# Minibinder design against a bacterial Hpt domain-containing protein

The target was a bacterial Hpt domain-containing protein.

Target sequence: MSSTPIDVQAGIARIGDAEIWKEIVHDYIEVVEGLICEIGSSIRNQDALKLRQDAHAIKGSSLELQAGGMADLAAELEMMGRESRLDGSQEKYGQIQEEFRSLINFLSTTEGISVSG

Starting binder sequence: DEEILKEMLKSLEEIYEEYGDEIDEEEFESRIKRLRKIKEESDPGVFTLAYKIYEAELLNEIKENRKANQ

In silico complex, binder last:
């Protein structure tokens, strides 16, 4: 049962090298942190297009790295942006923030990967 | 930085030119199309991340196909 924030073994297998995978995950964390911040702003500014675009980027990157929880929450935010349901997106925004924190904690405590770069 | 993103796309095309027989052509074309869309719609950081992921997957695909052919 996959209950972890990111499937490390599947990700390493797809990338082909654990050290390269770690470098990519570090970059992912930096990129996604920025995108989450921008999504918060887009919700406050009622910018549905920006919300959709940033959420789509998180979804795509998360799928590629086997971060299923991030991908699922980003897909919901993307749909909300596509449907202009920004008032209802604040709760989902909080959920993706929490999932992101869980992913960082998992990487630092379980795999010994420093992500506070 | 527009030039840097163009160089990243060029490097993927060069990998395809050299190792194309060992690469899934349909996947390659799909990923290049997606990268071009990301370049138009998203921050350069998003593009660079997508590029690094696919470059690594491509090189791994080539490596695995060579092992299968030994």
């Amino acid at each position: 049962m996959s209950s972890t924030p990111i499937d490390v073994q599947a990700g390493i297998a797809r990338i082909g090298d654990a050290e390269i995978w770690k470098e990519i995950v570090h970059d992912y964390i930096e990129v996604v942190e920025g995108l989450i911040c921008e999504i918060g702003s887009s919700i406050r500014n009622q910018d549905a297009l920006k919300l959709r675009q940033d959420a789509h980027a998180i979804k795509g990157s998360s799928l590629e790295l086997q971060a299923g929880g991030m991908a699922d929450l980003a897909a919901e935010l993307e749909m909300m942006g596509r449907e202009s349901r920004l008032d209802g997106s604040q709760e989902k925004y909080g959920q993706i923030q929490e999932e992101f924190r869980s992913l960082i904690n998992f990487l630092s405590t379980t795999e010994g990967i420093s992500v506070s770069g | 930085d527009e030039e840097i993103l163009k160089e990243m796309l060029k490097s993927l095309e060069e990998i395809y030119e050299e190792y194309g027989d060992e690469i899934d052509e349909e996947e390659f074309e799909s990923r290049i199309k997606r990268l071009r869309k990301i370049k138009e719609e998203s921050d350069p950081g998003v593009f660079t991340l997508a590029y690094k992921i696919y470059e690594a997957e491509l090189l791994n695909e080539i490596k695995e196909n060579r092992k299968a052919n030994q």

All structures were predicted, and the effect of each change was judged from the modelled interface rather than measured.

Design 1. E41N with I62A was predicted to be severely damaging compared with the starting binder, the first baseline. Binder E41, in helix 2, had grazed target Q53, whereas the shorter asparagine made no lasting contact. Position 62 made none either way. In helix 3, binder V46 and L49 also lost their hold on target L35 and V31, respectively.

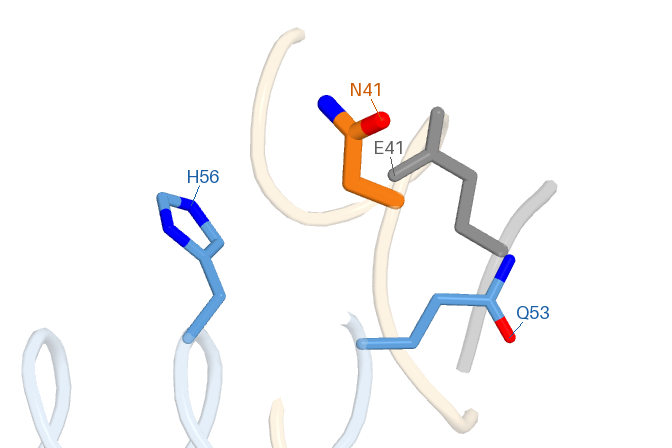
E41N near target Q53 and H56, with the old side chain gray, the new one orange and target residues blue. Dashes in these pictures mark polar contacts in a single prediction; the text goes by what most predictions agree on, which may be fewer bonds.

Design 2. I53V and A56D, both in helix 3, were predicted to be highly damaging. Binder I53 had nestled against target I24, E64 and L65, and A56 against target I15, but the variant could not be placed reliably. A smaller valine and a charge beside I15 may both suit this largely hydrophobic patch poorly.

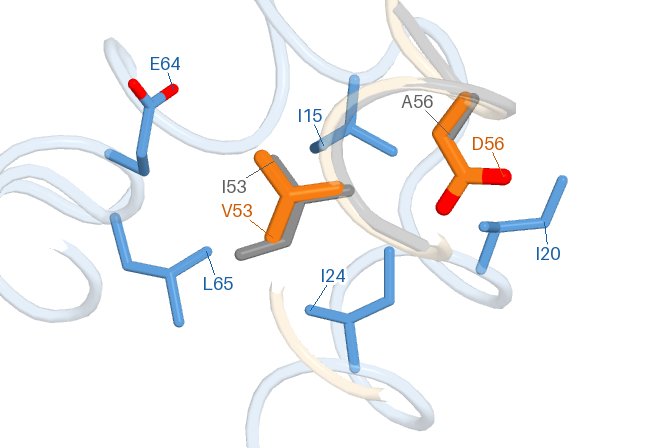
I53V and A56D laid onto the baseline pose, near target I15, I20, I24, E64 and L65.

Design 3. For S11T, in helix 1, with I62A, the prediction was damaging. Neither position steadily touched the target before or after, so contacts did not explain the result.

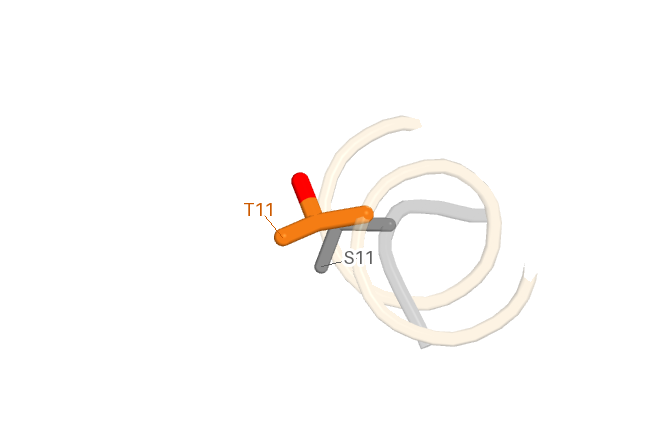
S11T, with no target residue close enough to draw.

Design 4. Combining R34K and K52M was predicted to do severe damage. Binder R34, in helix 2, had formed a salt bridge with target E64, and K52, in helix 3, another with target D27. The variant had no dependable pose. Lysine keeps a positive charge but methionine does not, so losing the D27 pairing may have contributed.

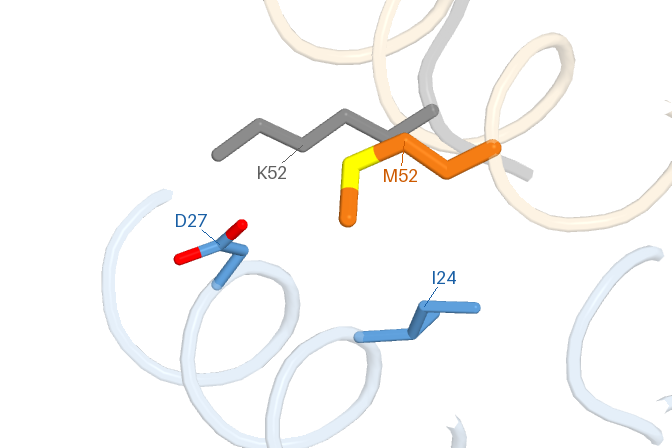
K52M near target I24 and D27.

Design 5. V46T with E57Q, both in helix 3, was predicted to be damaging. Binder V46 had rested against target L35 and A57, which the more polar threonine only skimmed. Binder Q57 replaced the glutamate's salt bridge to target R14 with a hydrogen bond, and added contact with target I15 and a hydrogen bond to the target E64 backbone. These gains apparently did not offset the losses.

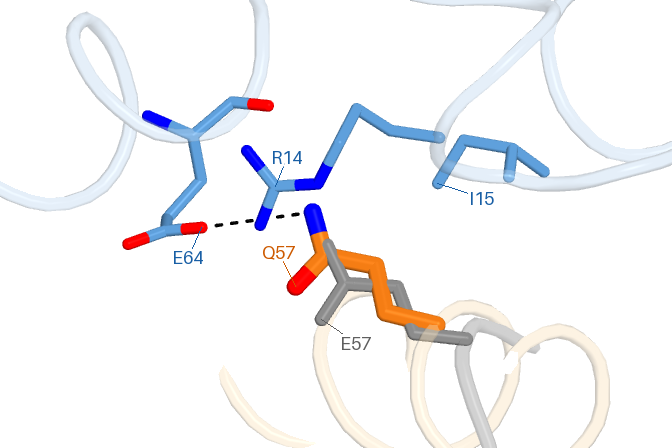
E57Q near target R14, I15 and E64.

Design 6. The pair R34F and V46I was predicted to be very damaging. Phenylalanine gave up the salt bridge to target E64 and scarcely reached that residue. Isoleucine kept the contacts with target L35 and A57 and added target V31. The lost charge pair or the extra bulk could have been responsible.

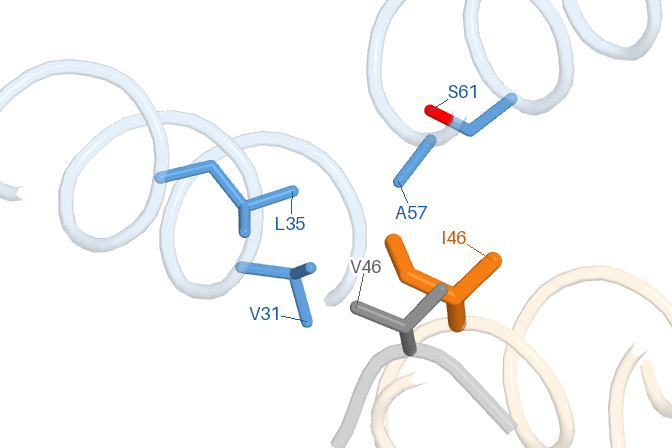
V46I near target V31, L35, A57 and S61.

Design 7. Severe damage was predicted for G45H with A56I, both in helix 3. Binder G45 had brushed target V31, and A56 had sat against target I15. No reliable pose emerged, perhaps because larger side chains at these close approaches crowded the target.

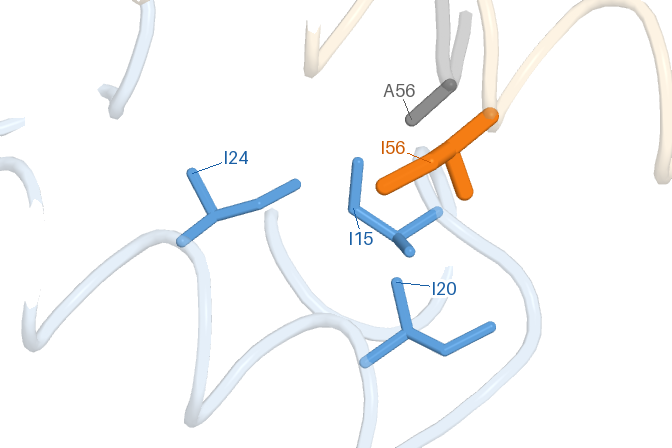
A56I near target I15, I20 and I24.

Design 8. E27A with A50F was predicted to be advantageous. Position 27, in helix 2, had no stable target contact as either residue. In helix 3, binder A50 had none either, but phenylalanine lay against target A57, G60 and S61, whose small size plausibly leaves room for a ring. Binder E41 also settled against target Q53 and V46 against target V31, while R31 lost a salt bridge to target E64 and I53 lost contact with target L65. Both changes entered the baseline.

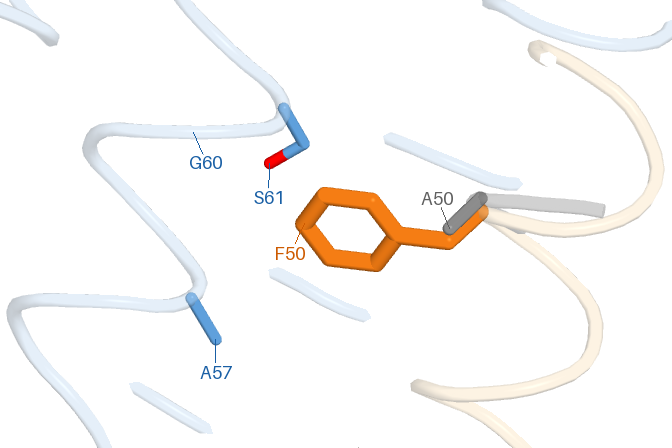
A50F near target A57, G60 and S61.

Design 9. E41R and F50L together were predicted to be strongly damaging. Arginine only grazed target Q53 and H56, loosening the contact that glutamate had made with Q53. Leucine merely brushed target S61 and E64, suggesting that it could not cover the flat patch as the ring had.

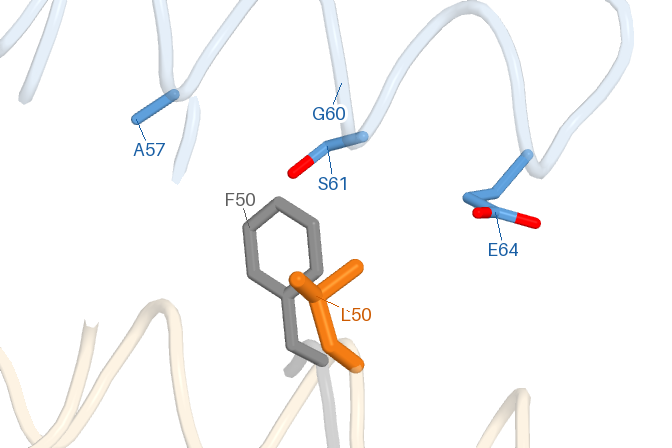
F50L near target A57, G60, S61 and E64.

Design 10. The prediction for R31A with S42Q was advantageous. Binder R31, in helix 2, had been close to target R14, and alanine removed that pairing of like charges. In the loop before helix 3, binder S42 had made no lasting contact, whereas the longer glutamine hydrogen-bonded to target D54 and the backbone of target Q53. Either change or both may have helped, and this design became the baseline.

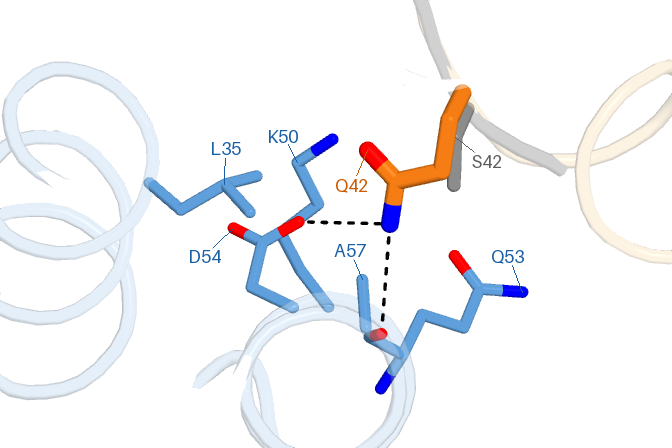
S42Q near target L35, K50, Q53, D54 and A57.

Design 11. K37E with G45K was predicted to be tolerated, with little net effect. Binder position 37, in helix 2, went from no stable contact to brushing target H56. Lysine at 45, where glycine had grazed target V31, formed a salt bridge with target E30, and binder K52 gained one with target E23. These charge pairs brought no clear benefit, and the baseline stayed.

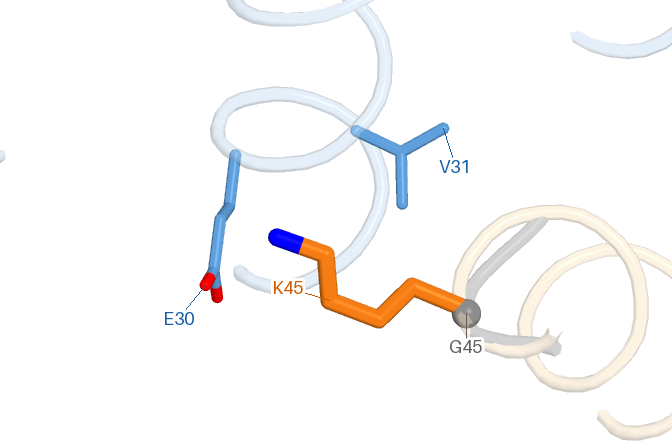
G45K near target E30 and V31.

Design 12. F50I and N60D, both in helix 3, were predicted to be severely damaging. Isoleucine left the patch of target A57, G60 and S61 for target E64. Binder N60 had hydrogen-bonded to the backbone of target A13 and R14, but aspartate, which lacks the amide donor, kept only a contact with target G16. Binder Q42 also lost its hydrogen bonds.

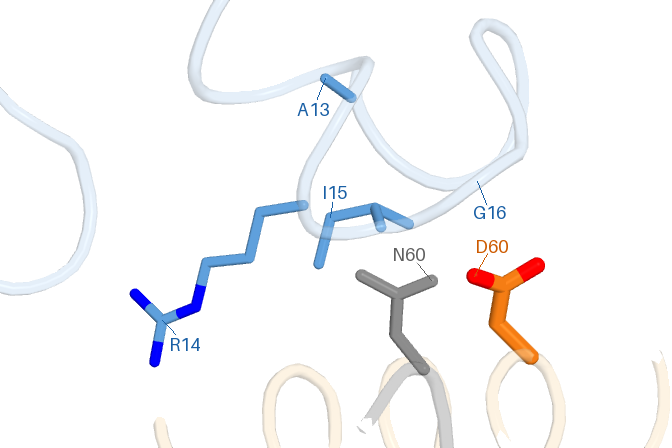
N60D near target A13, R14, I15 and G16.

Design 13. E57T with K63R, both in helix 3, came out as tolerated in the prediction. Threonine lay against target R14 and I15, giving up the R14 salt bridge but also the like charge near target E64. Arginine lost the hydrogen bond from binder K63 to the target G16 backbone. New contacts, from binder Q42 to target A57 and binder Y54 to target E64, may have compensated. Neither change was kept.

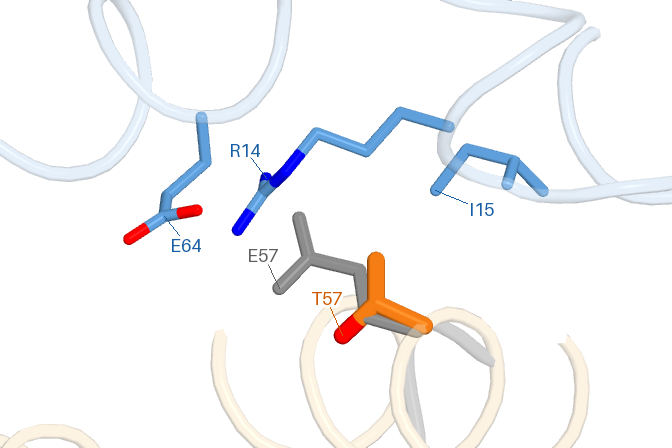
E57T near target R14, I15 and E64.

Design 14. I38Y with E57D was predicted to be highly damaging. In helix 2, tyrosine pressed against target A57, which binder I38 had only skimmed, while aspartate kept the salt bridge to target R14. Binder F50 lost target A57 and V46 lost target V31, so the tyrosine may have displaced existing packing.

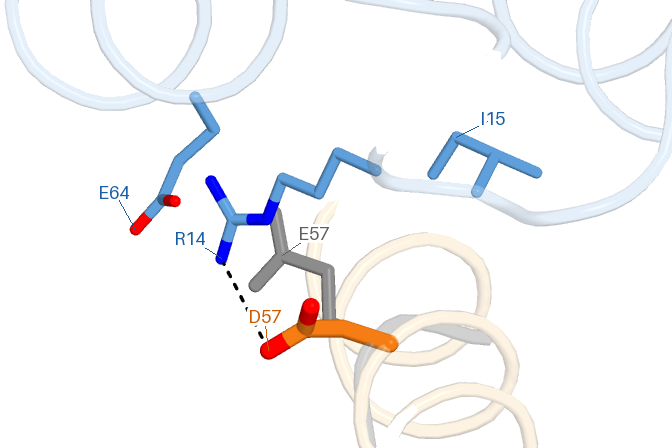
E57D near target R14, I15 and E64.

Design 15. R34V and E41Q were predicted to be tolerated. In this baseline, binder R34 only grazed target H56, G60 and E64, so little was apparently lost when valine made no steady contact. Glutamine preserved the contact with target Q53, suggesting that length mattered more than negative charge at position 41. The baseline was unchanged.

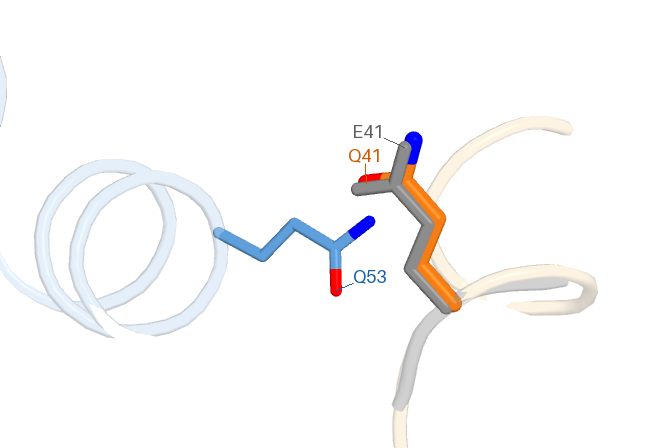
E41Q near target Q53.

Design 16. For E41N with A56W, the model predicted severe damage. Asparagine again fell short of target Q53. Tryptophan reached target I20 as well as I15, but the binder shifted, perhaps to accommodate its bulk. Binder Q42, V46 and F50 lost contact with target D54, V31 and A57, respectively.

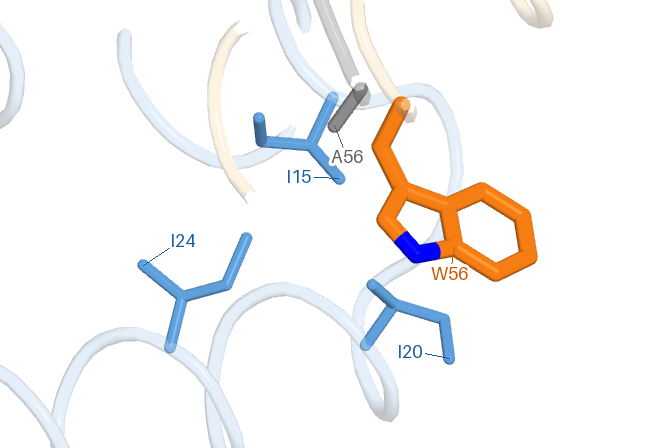
A56W near target I15, I20 and I24.

Design 17. Q42N with I53E was predicted to be very damaging. Binder Q42 had bonded to target Q53 and D54, and I53 had fitted among target I24, S61, E64 and L65. The variant had no trustworthy pose. Asparagine may have been too short, and glutamate would have put a negative charge among hydrophobic residues and beside target E64.

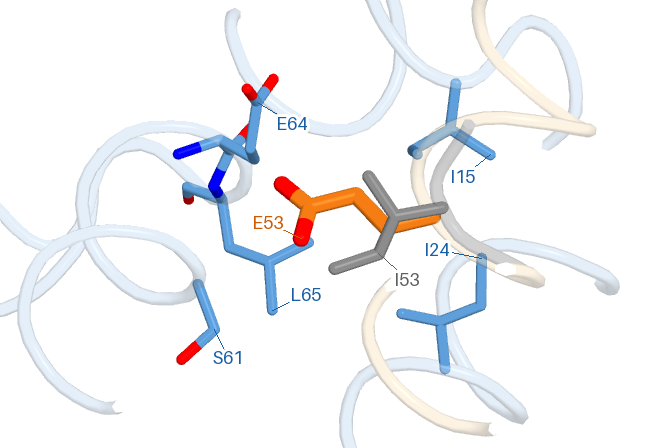
I53E laid onto the baseline pose, near target I15, I24, S61, E64 and L65.

Design 10 was the best overall, carrying E27A, R31A, S42Q and A50F. It was predicted to improve on the starting binder, and its interface was modelled with confidence.

Final binder sequence: DEEILKEMLKSLEEIYEEYGDEIDEEAFESAIKRLRKIKEEQDPGVFTLFYKIYEAELLNEIKENRKANQ

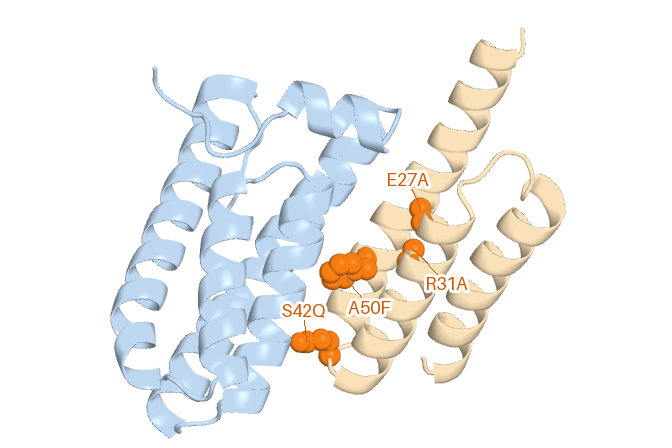
The final complex, with the target pale blue, the binder pale orange and side chains that differ from the start as orange spheres.

The predictions favored an interface carried by a hydrophobic face on binder helix 3: V46 against target V31, L49 against target D27, Y28 and V31, and I53 against target I24 and L65. They also favored an aromatic ring at 50 over target A57, G60 and S61, and a small alanine at 56 beside target I15. Changes always came in pairs, so these individual preferences remain inferences.

Around that core, the favored polar residues were a binder glutamine at 42 reaching target Q53 and D54, lysine at 52 for target D27, and asparagine at 60 for the backbone of target A13 and R14. Glutamate or glutamine suited position 41, and a neutral residue at 31 avoided a like charge near target R14. Positions 34, 37, 45, 57 and 63 accepted some substitutions without gain. The predictions argued against acidic residues at binder positions 53, 56 and 60, extra bulk at 38 or 56, leucine or isoleucine at 50, and shorter side chains at 41 or 42.